# Side-chain choices in a minibinder against a DUF2087 protein

The target is a DUF2087 domain-containing protein from Actinomycetes, and the sequence used here may be only one domain of it. The site lies mainly on helices in the N-terminal half, where exposed hydrophobic side chains sit alongside lysine and arginine.

Target sequence: MTPQDIVGLLAEPGRLRVFSAVVLGAGTPSEVTRSAGVPVKEARAALRRLQDGGLVDVADGALRARTAHLKDAARRAARNEDSPRPTVDHGTGDERVETLLRTFLRDDGERIRRLPRQFGRQRIVLHHLAHRSFDAATEYPEREVNDILRGWCEGAEIDHVTVRRHLVDHCLLAREDGVYRLREDARAVL

The binder is a three-helix protein of 63 residues that faces the site with its first two helices.

Starting binder sequence: MPRDIFDRLSPEDRRAFARFIRALIRRGDPYLLAFAMYMVRAMGGPPSLEREVRRAQRRVRAA

Predicted starting complex, target first:
Amino acid sequence: MTPQDIVGLLAEPGRLRVFSAVVLGAGTPSEVTRSAGVPVKEARAALRRLQDGGLVDVADGALRARTAHLKDAARRAARNEDSPRPTVDHGTGDERVETLLRTFLRDDGERIRRLPRQFGRQRIVLHHLAHRSFDAATEYPEREVNDILRGWCEGAEIDHVTVRRHLVDHCLLAREDGVYRLREDARAVL
Amino acid sequence: MPRDIFDRLSPEDRRAFARFIRALIRRGDPYLLAFAMYMVRAMGGPPSLEREVRRAQRRVRAA
């Protein structure tokens, strides 16, 4: 079971609450229902899914959390520490673009790991950044652009002034008289 | 800023997630703490929760 498989199982709020109850010591479906604060039918469905996923089993008539899979997932995650996290979907609908974003953005999808050196790849990453950060109907003073870009550059070697210059150079932002505006007509791929 | 899974949770569900992470912290197992960190990052959890996990990791290494 991969780390992503476990996240997928636990990302559903009902299953998350039910699994947490078992980890904290709930051994019966009644105890789980009470501790998790979910309807009985939902608790039963969640327990079935968690048992099918191998996170919960029954031993000596009591529910138990199977921590072995969590420990194995931690080992796998440590071995892939330098790899992009595949759990972030940037919503582009293009598998090549998603792969590129996973490579050059950090795991949260909100910070730059590094910028591509190739112009076309760099434009794709910067186009994504621009459309997630700026509203086409809004004008931004340079101070506000810098604050937004500092967030993207947190922990990276590239600084926000360099990123701002690239955004203007790619015609993704327009600057006039110290005021910035998103160029919503700019395409990611030329 | 783009929205993460954690930001889409109701306030009640965010608290449930935090309780889950803290339950893993109480177990004190280095591998469960590593998984807790992975889970917080994968769900987009807040920096304060990440700091709780990191502090617990440091305590276990010092022991």

Binder helix 1 lies along the target's Pro13 to Leu24 segment. Helix 2 spans two other stretches of the target, Pro3 to Leu10 and Thr67 to Ala77. Each mutant is made from the best design so far and compared with it. All structures, and all judgments of whether binding rises, falls or holds, come from computation rather than measurement.

## The interface around target Lys71 and Arg75

The first mutation is Tyr31Asp, in binder helix 2, where the tyrosine rests against target Lys71 and Arg75. The mutant's predicted classification is affinity-enhancing. The aspartate still touches Lys71 and forms a salt bridge with Arg75, although binder Arg27 loses its hydrogen bond to the backbone of target Val23. A carboxylate probably complements this basic patch better than an aromatic ring does. The mutant becomes the best design so far.

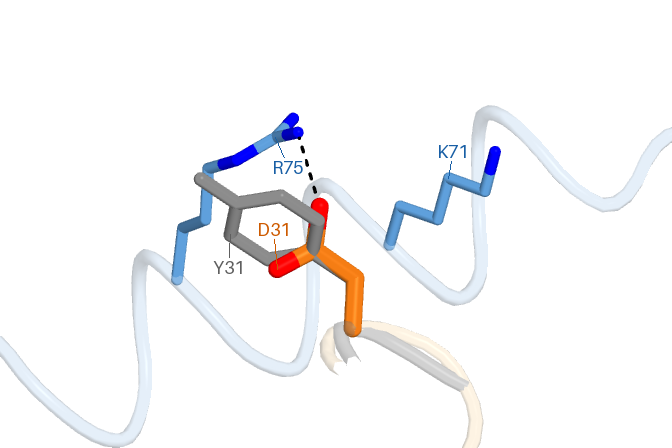
Tyr31Asp beside target Lys71 and Arg75, with the old binder laid onto the new pose, the old side chain gray, the new one orange and target residues blue. These views use one predicted model apiece and draw its polar contacts as dashes; the text follows the consensus of the predictions, so the two can differ.

Asp29Gln changes a residue in the loop before helix 2 that forms a salt bridge with target Lys71. Following this mutation, the binder is predicted to bind much more weakly. The mutant cannot be placed reliably on the target, so its contacts are unknown. Glutamine is uncharged, which makes loss of the ion pair a reasonable explanation. Asp29 stays.

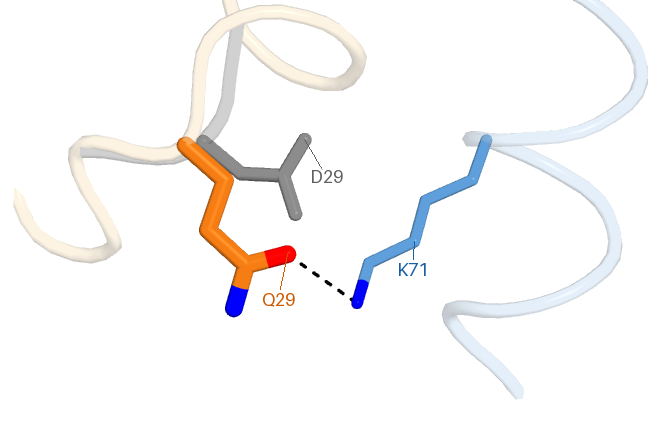
Asp29Gln shown with target Lys71.

## The faces of helices 1 and 3

The next mutant combines Leu9Trp and Asp13Thr. Leu9, in the loop before helix 1, only grazes target Ala11 and Pro13, while Asp13, within the helix, touches target Pro13 and pairs with Arg17. Following these mutations, the modelled complex is far more stable, and both are kept.

Trp9 lies against target Ala11 and Leu16 and hydrogen-bonds to the Ala11 backbone. Thr13 keeps the Pro13 contact without the salt bridge. Elsewhere, binder Ile5 reaches target Ala11, binder Arg55 pairs with target Glu144, and binder Phe20 trades target Leu10 and Leu16 for Val23. The indole, offering both a broad surface and a hydrogen-bond donor, is a plausible contributor, but the effects of the two mutations cannot be separated.

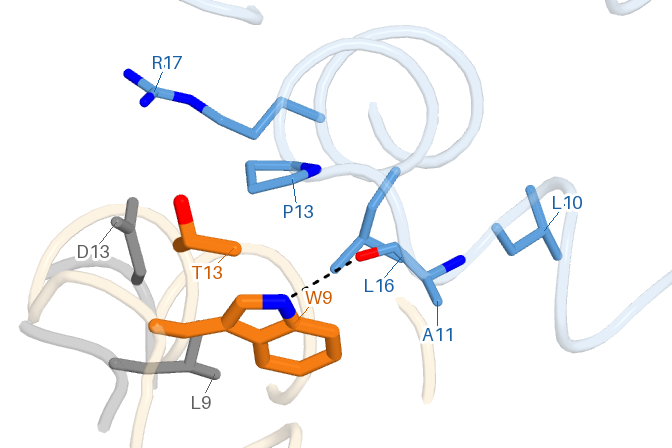
Leu9Trp and Asp13Thr with target Leu10, Ala11, Pro13, Leu16 and Arg17.

In helix 3, Arg54Tyr replaces an arginine that touches target Glu110 and forms a salt bridge with it. Relative to the best design so far, the mutant is expected to bind about the same. The tyrosine only brushes target Glu110, Ile148 and Trp152, and binder Glu50 no longer sits near the like charge of Glu110. Losing a repulsion may offset losing an attraction, or this peripheral bridge may simply matter little. The mutation is not adopted.

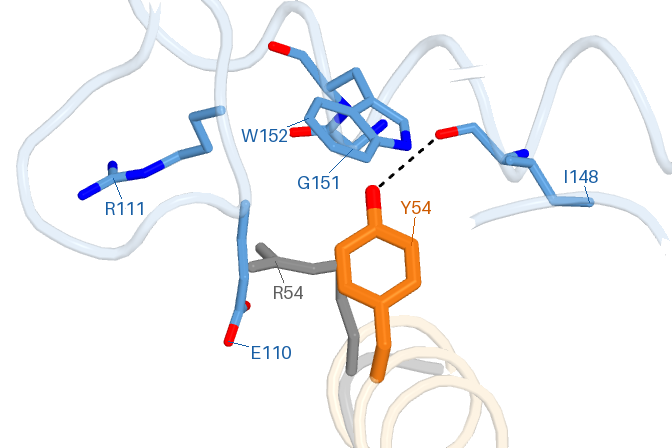
Arg54Tyr with target Glu110, Arg111, Ile148, Gly151 and Trp152.

Glu12Tyr and Asp31Phe are made together. Glu12, in helix 1, now has only marginal contact with target Arg17, while Asp31 touches target Lys71 and pairs with Arg75. Modelling suggests that the binder loses a great deal of affinity.

Tyr12 meets target Arg17 and Ala36 and hydrogen-bonds to the backbones of Ser35 and Ala36. Phe31 rests against Lys71 and Arg75 without a salt bridge, and binder Arg51 loses its bridge to target Asp135. The result agrees with the earlier preference for aspartate at position 31, although Tyr12 may share responsibility. Neither mutation is kept.

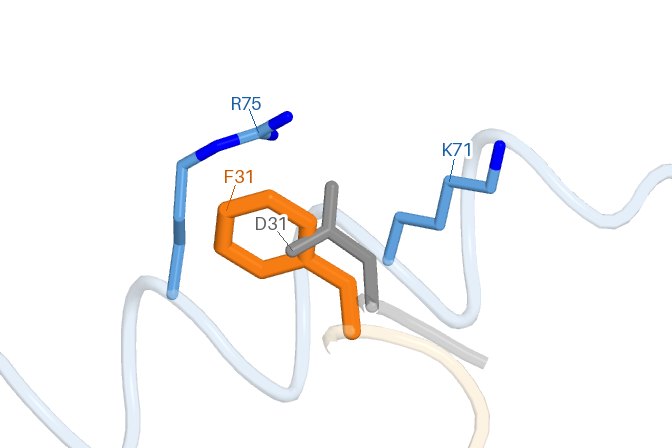
Asp31Phe with target Lys71 and Arg75.

Another double mutant carries Phe20Tyr in helix 1 and Arg55Tyr in helix 3. Phe20 contacts target Phe19, Ser20 and Val23, and Arg55 forms a salt bridge with target Glu144. The computed classification is affinity-reducing. Tyr20 keeps the same neighbors, whereas Tyr55 scarcely reaches Glu144. The cost could come from placing a hydroxyl in largely nonpolar surroundings, from losing the ion pair, or from both. The pair is set aside.

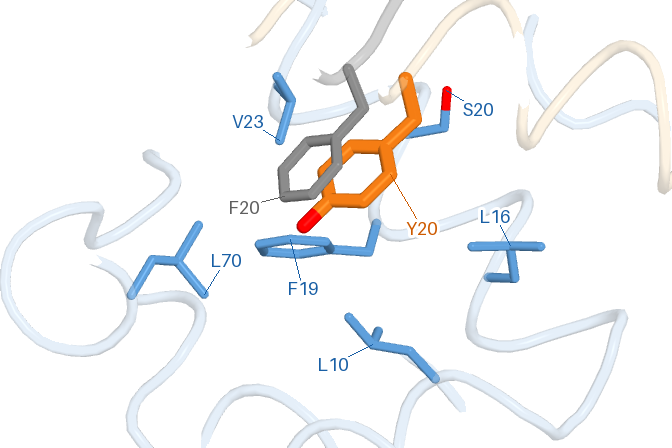
Phe20Tyr among target Leu10, Leu16, Phe19, Ser20, Val23 and Leu70.

## Along helix 2

Leu33Ala shortens a helix 2 side chain that has no persistent contact with the target. Following this mutation, the binder is predicted to bind more strongly. The alanine has no lasting target contact either. Elsewhere, binder Arg51 gains contact with target Phe134, and binder Ile5 leaves target Ala11. These contacts do not explain the gain, which may be an indirect effect of how the binder's helices settle. Ala33 joins the best design so far.

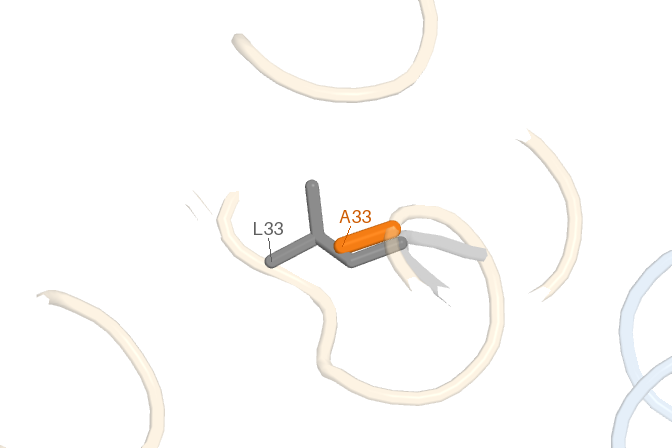
Leu33Ala, with no target residue near enough to be drawn.

Farther along the helix, Met43Leu alters a residue lying against target Val7 and Ala11. With this mutation, the complex is computed to be more stable. Leucine touches the same residues, while binder Ala16 loses a backbone hydrogen bond to target Ser20 and binder Ala42 loses contact with Val7. No new contact accounts for the improvement, but leucine is less flexible than methionine and may cover this patch at a smaller entropic cost. Leu43 is kept.

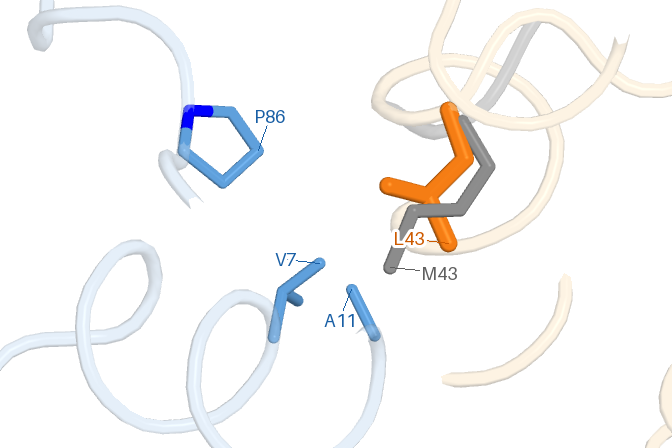
Met43Leu with target Val7, Ala11 and Pro86, the old binder superposed on the new pose.

Leu32Arg changes a helix 2 residue nestled against target Thr67, Leu70 and Lys71. Relative to the best design so far, the mutant is predicted to bind far worse. The arginine makes only a glancing contact with Thr67. Binder Asp29 loses its contact and salt bridge with Lys71, although binder Ala42 regains target Val7. A positive charge beside that lysine probably disrupts both the hydrophobic packing and the neighboring ion pair. The mutant is discarded.

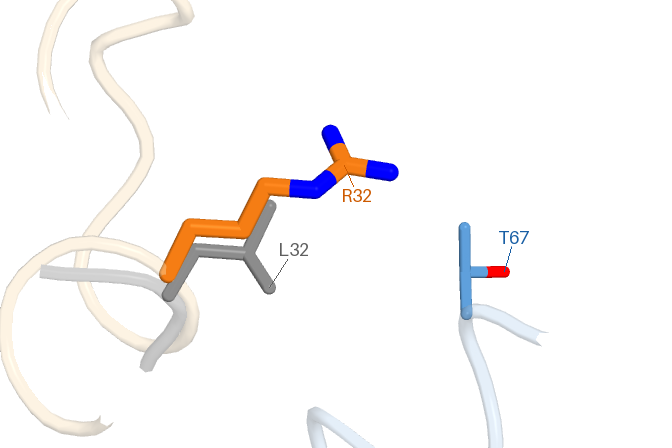
Leu32Arg with target Thr67, the old binder superposed on the new pose.

Leu32Phe replaces the same leucine, again starting from its contacts with target Thr67, Leu70 and Lys71. Modelling suggests that the binder loses affinity, though less than with arginine. The ring retains those partners and binder Ala42 regains target Val7, but binder Asp29 no longer fits closely against Lys71. Hydrophobicity alone seems insufficient here, perhaps because the larger ring crowds its neighbors. Leu32 stays.

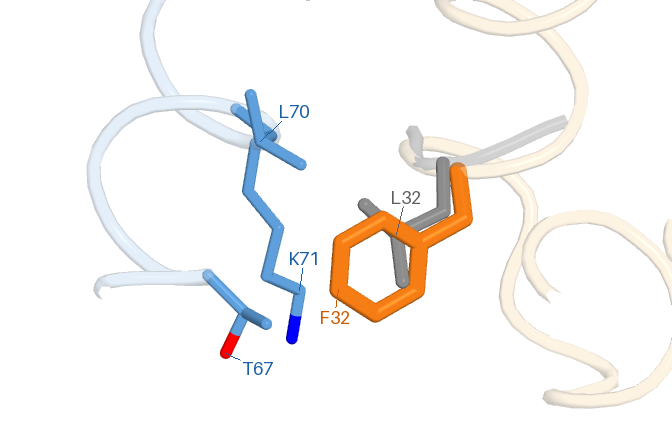
Leu32Phe with target Thr67, Leu70 and Lys71, the old binder superposed on the new pose.

## The target's N-terminal helices

At the end of binder helix 1, Arg27Ile replaces an arginine that, in the current model, again hydrogen-bonds to the backbone of target Val23. The predicted classification is affinity-neutral. Isoleucine makes no sustained contact with the target. The hydrogen bond has come and gone between designs and probably contributes little. The best design so far keeps Arg27.

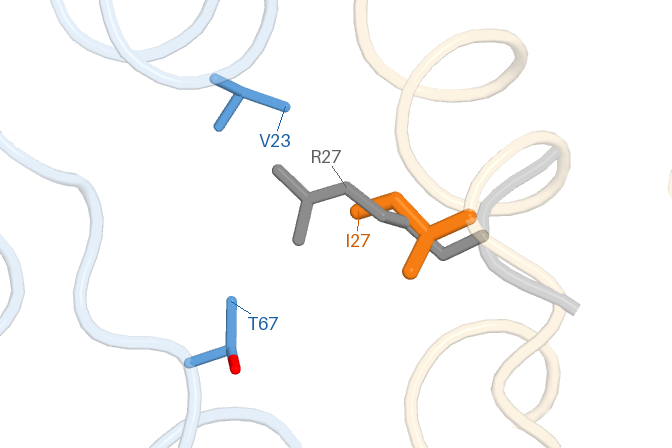
Arg27Ile with target Val23 and Thr67.

Met39Arg alters the middle of helix 2, where methionine covers target Val7 and Leu10. Following this mutation, the binder is expected to bind much more weakly. Arginine touches Val7 but not Leu10. Binder Trp9 loses its packing and hydrogen bond with target Ala11, and binder Tyr38 leaves target Pro3.

New contacts appear, from binder Ala16 to target Arg17 and from binder Pro47 to target Arg132 and Ser133, but they do not compensate. A charge on this hydrophobic surface probably unsettles the surrounding interface. Met39 is retained.

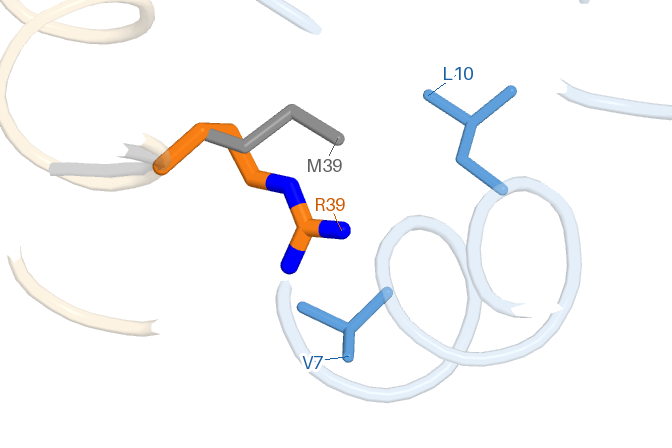
Met39Arg with target Val7 and Leu10, the old binder superposed on the new pose.

In helix 1, Thr13Tyr replaces a threonine that touches target Pro13 and, in the current model, hydrogen-bonds to Arg17. Following this mutation, the predicted complex is far less stable. Tyrosine contacts target Glu12, Pro13 and Leu16 and hydrogen-bonds to the backbone of Leu10, a residue that binder Phe20 now also reaches.

However, binder Trp9 loses its hydrogen bond to target Ala11 and its contact with Leu16, and binder Asp29 loosens against target Lys71. The tyrosine appears to compete with the tryptophan for space, so its new contacts may come at its neighbor's expense. Thr13 stays.

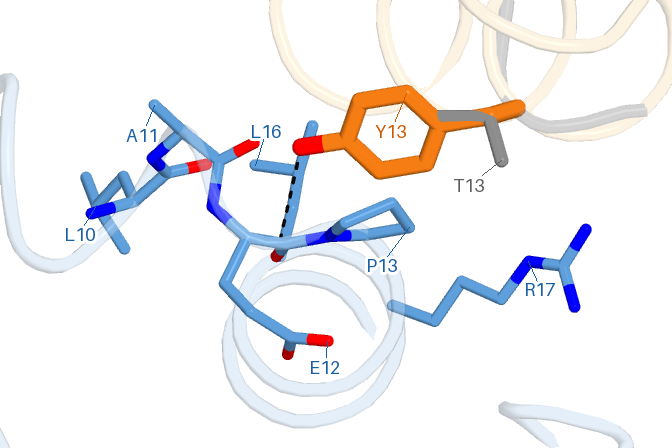
Thr13Tyr with target Leu10, Ala11, Glu12, Pro13, Leu16 and Arg17, the old binder superposed on the new pose.

Tyr38Arg changes a helix 2 residue that lies across target Pro3, Val7 and Ala77. Relative to the best design so far, the mutant is computed to bind about equally well. Arginine keeps Pro3 and Val7 but not Ala77, and binder Trp9 loses its hydrogen bond to target Ala11. Binder Ala16 gains contact with target Arg17 and a backbone hydrogen bond to Ser20, while binder Arg58 bonds to the backbone of target Glu110. The arginine's aliphatic stem may partly substitute for the ring, with the other changes roughly balancing. Tyr38 remains.

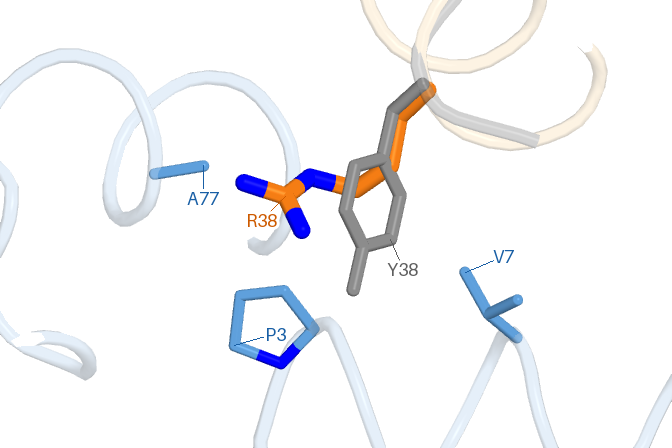
Tyr38Arg with target Pro3, Val7 and Ala77, the old binder superposed on the new pose.

Phe20Leu replaces the helix 1 ring that now contacts target Leu16, Phe19, Ser20 and Val23. Modelling suggests that the binder gains affinity. Leucine keeps all of these partners except Leu16. Binder Ala16 gains contact with target Arg17 and a backbone hydrogen bond to Ser20, and binder Arg19 reaches target Leu24. The smaller side chain may let helix 1 sit more snugly against the target. Leu20 is adopted.

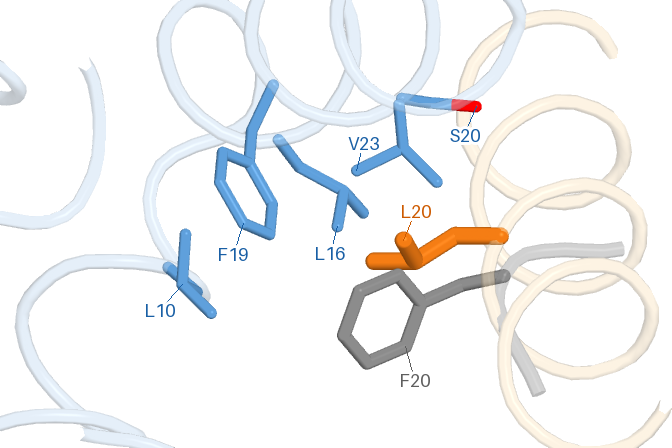
Phe20Leu with target Leu10, Leu16, Phe19, Ser20 and Val23.

## The interface as a whole

The best design overall carries Leu9Trp, Asp13Thr, Phe20Leu, Tyr31Asp, Leu33Ala and Met43Leu. It is predicted to bind far better than the starting design, and its interface is modelled with confidence.

Final binder sequence: MPRDIFDRWSPETRRAFARLIRALIRRGDPDLAAFAMYMVRALGGPPSLEREVRRAQRRVRAA

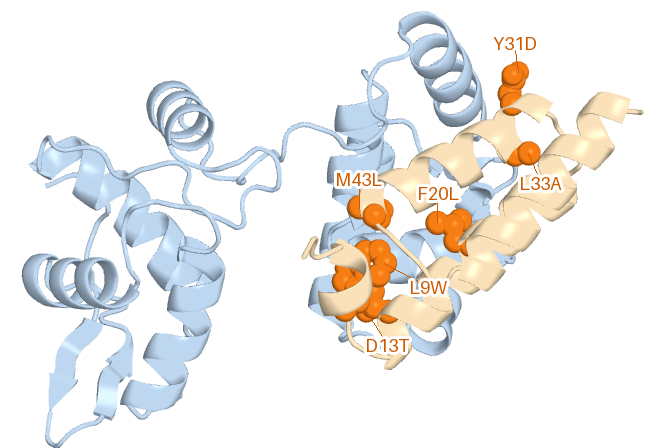
The whole final complex, with the target pale blue, the binder pale orange and the side chains that differ from the start as orange spheres.

The predictions favor a binder that covers the target's hydrophobic surface and places acids beside its basic patch. Aspartates at binder positions 29 and 31 pair with target Lys71 and Arg75. Medium-sized nonpolar side chains suit the hydrophobic contacts: binder Leu20 against target Phe19 and Val23, Leu32 against target Leu70, Met39 against target Leu10, and Leu43 against target Val7 and Ala11. Near target Ala11 and Pro13, the favored combination is tryptophan at binder position 9 with a small threonine at 13. Alanine is preferred to leucine at position 33, apparently for indirect reasons, while positions 27, 38 and 54 tolerate the replacements tried.

The predictions argue against removing the charge at binder position 29, introducing arginine at 32 or 39, and placing an aromatic ring at 20, 31 or 32, or at 13 alongside Trp9.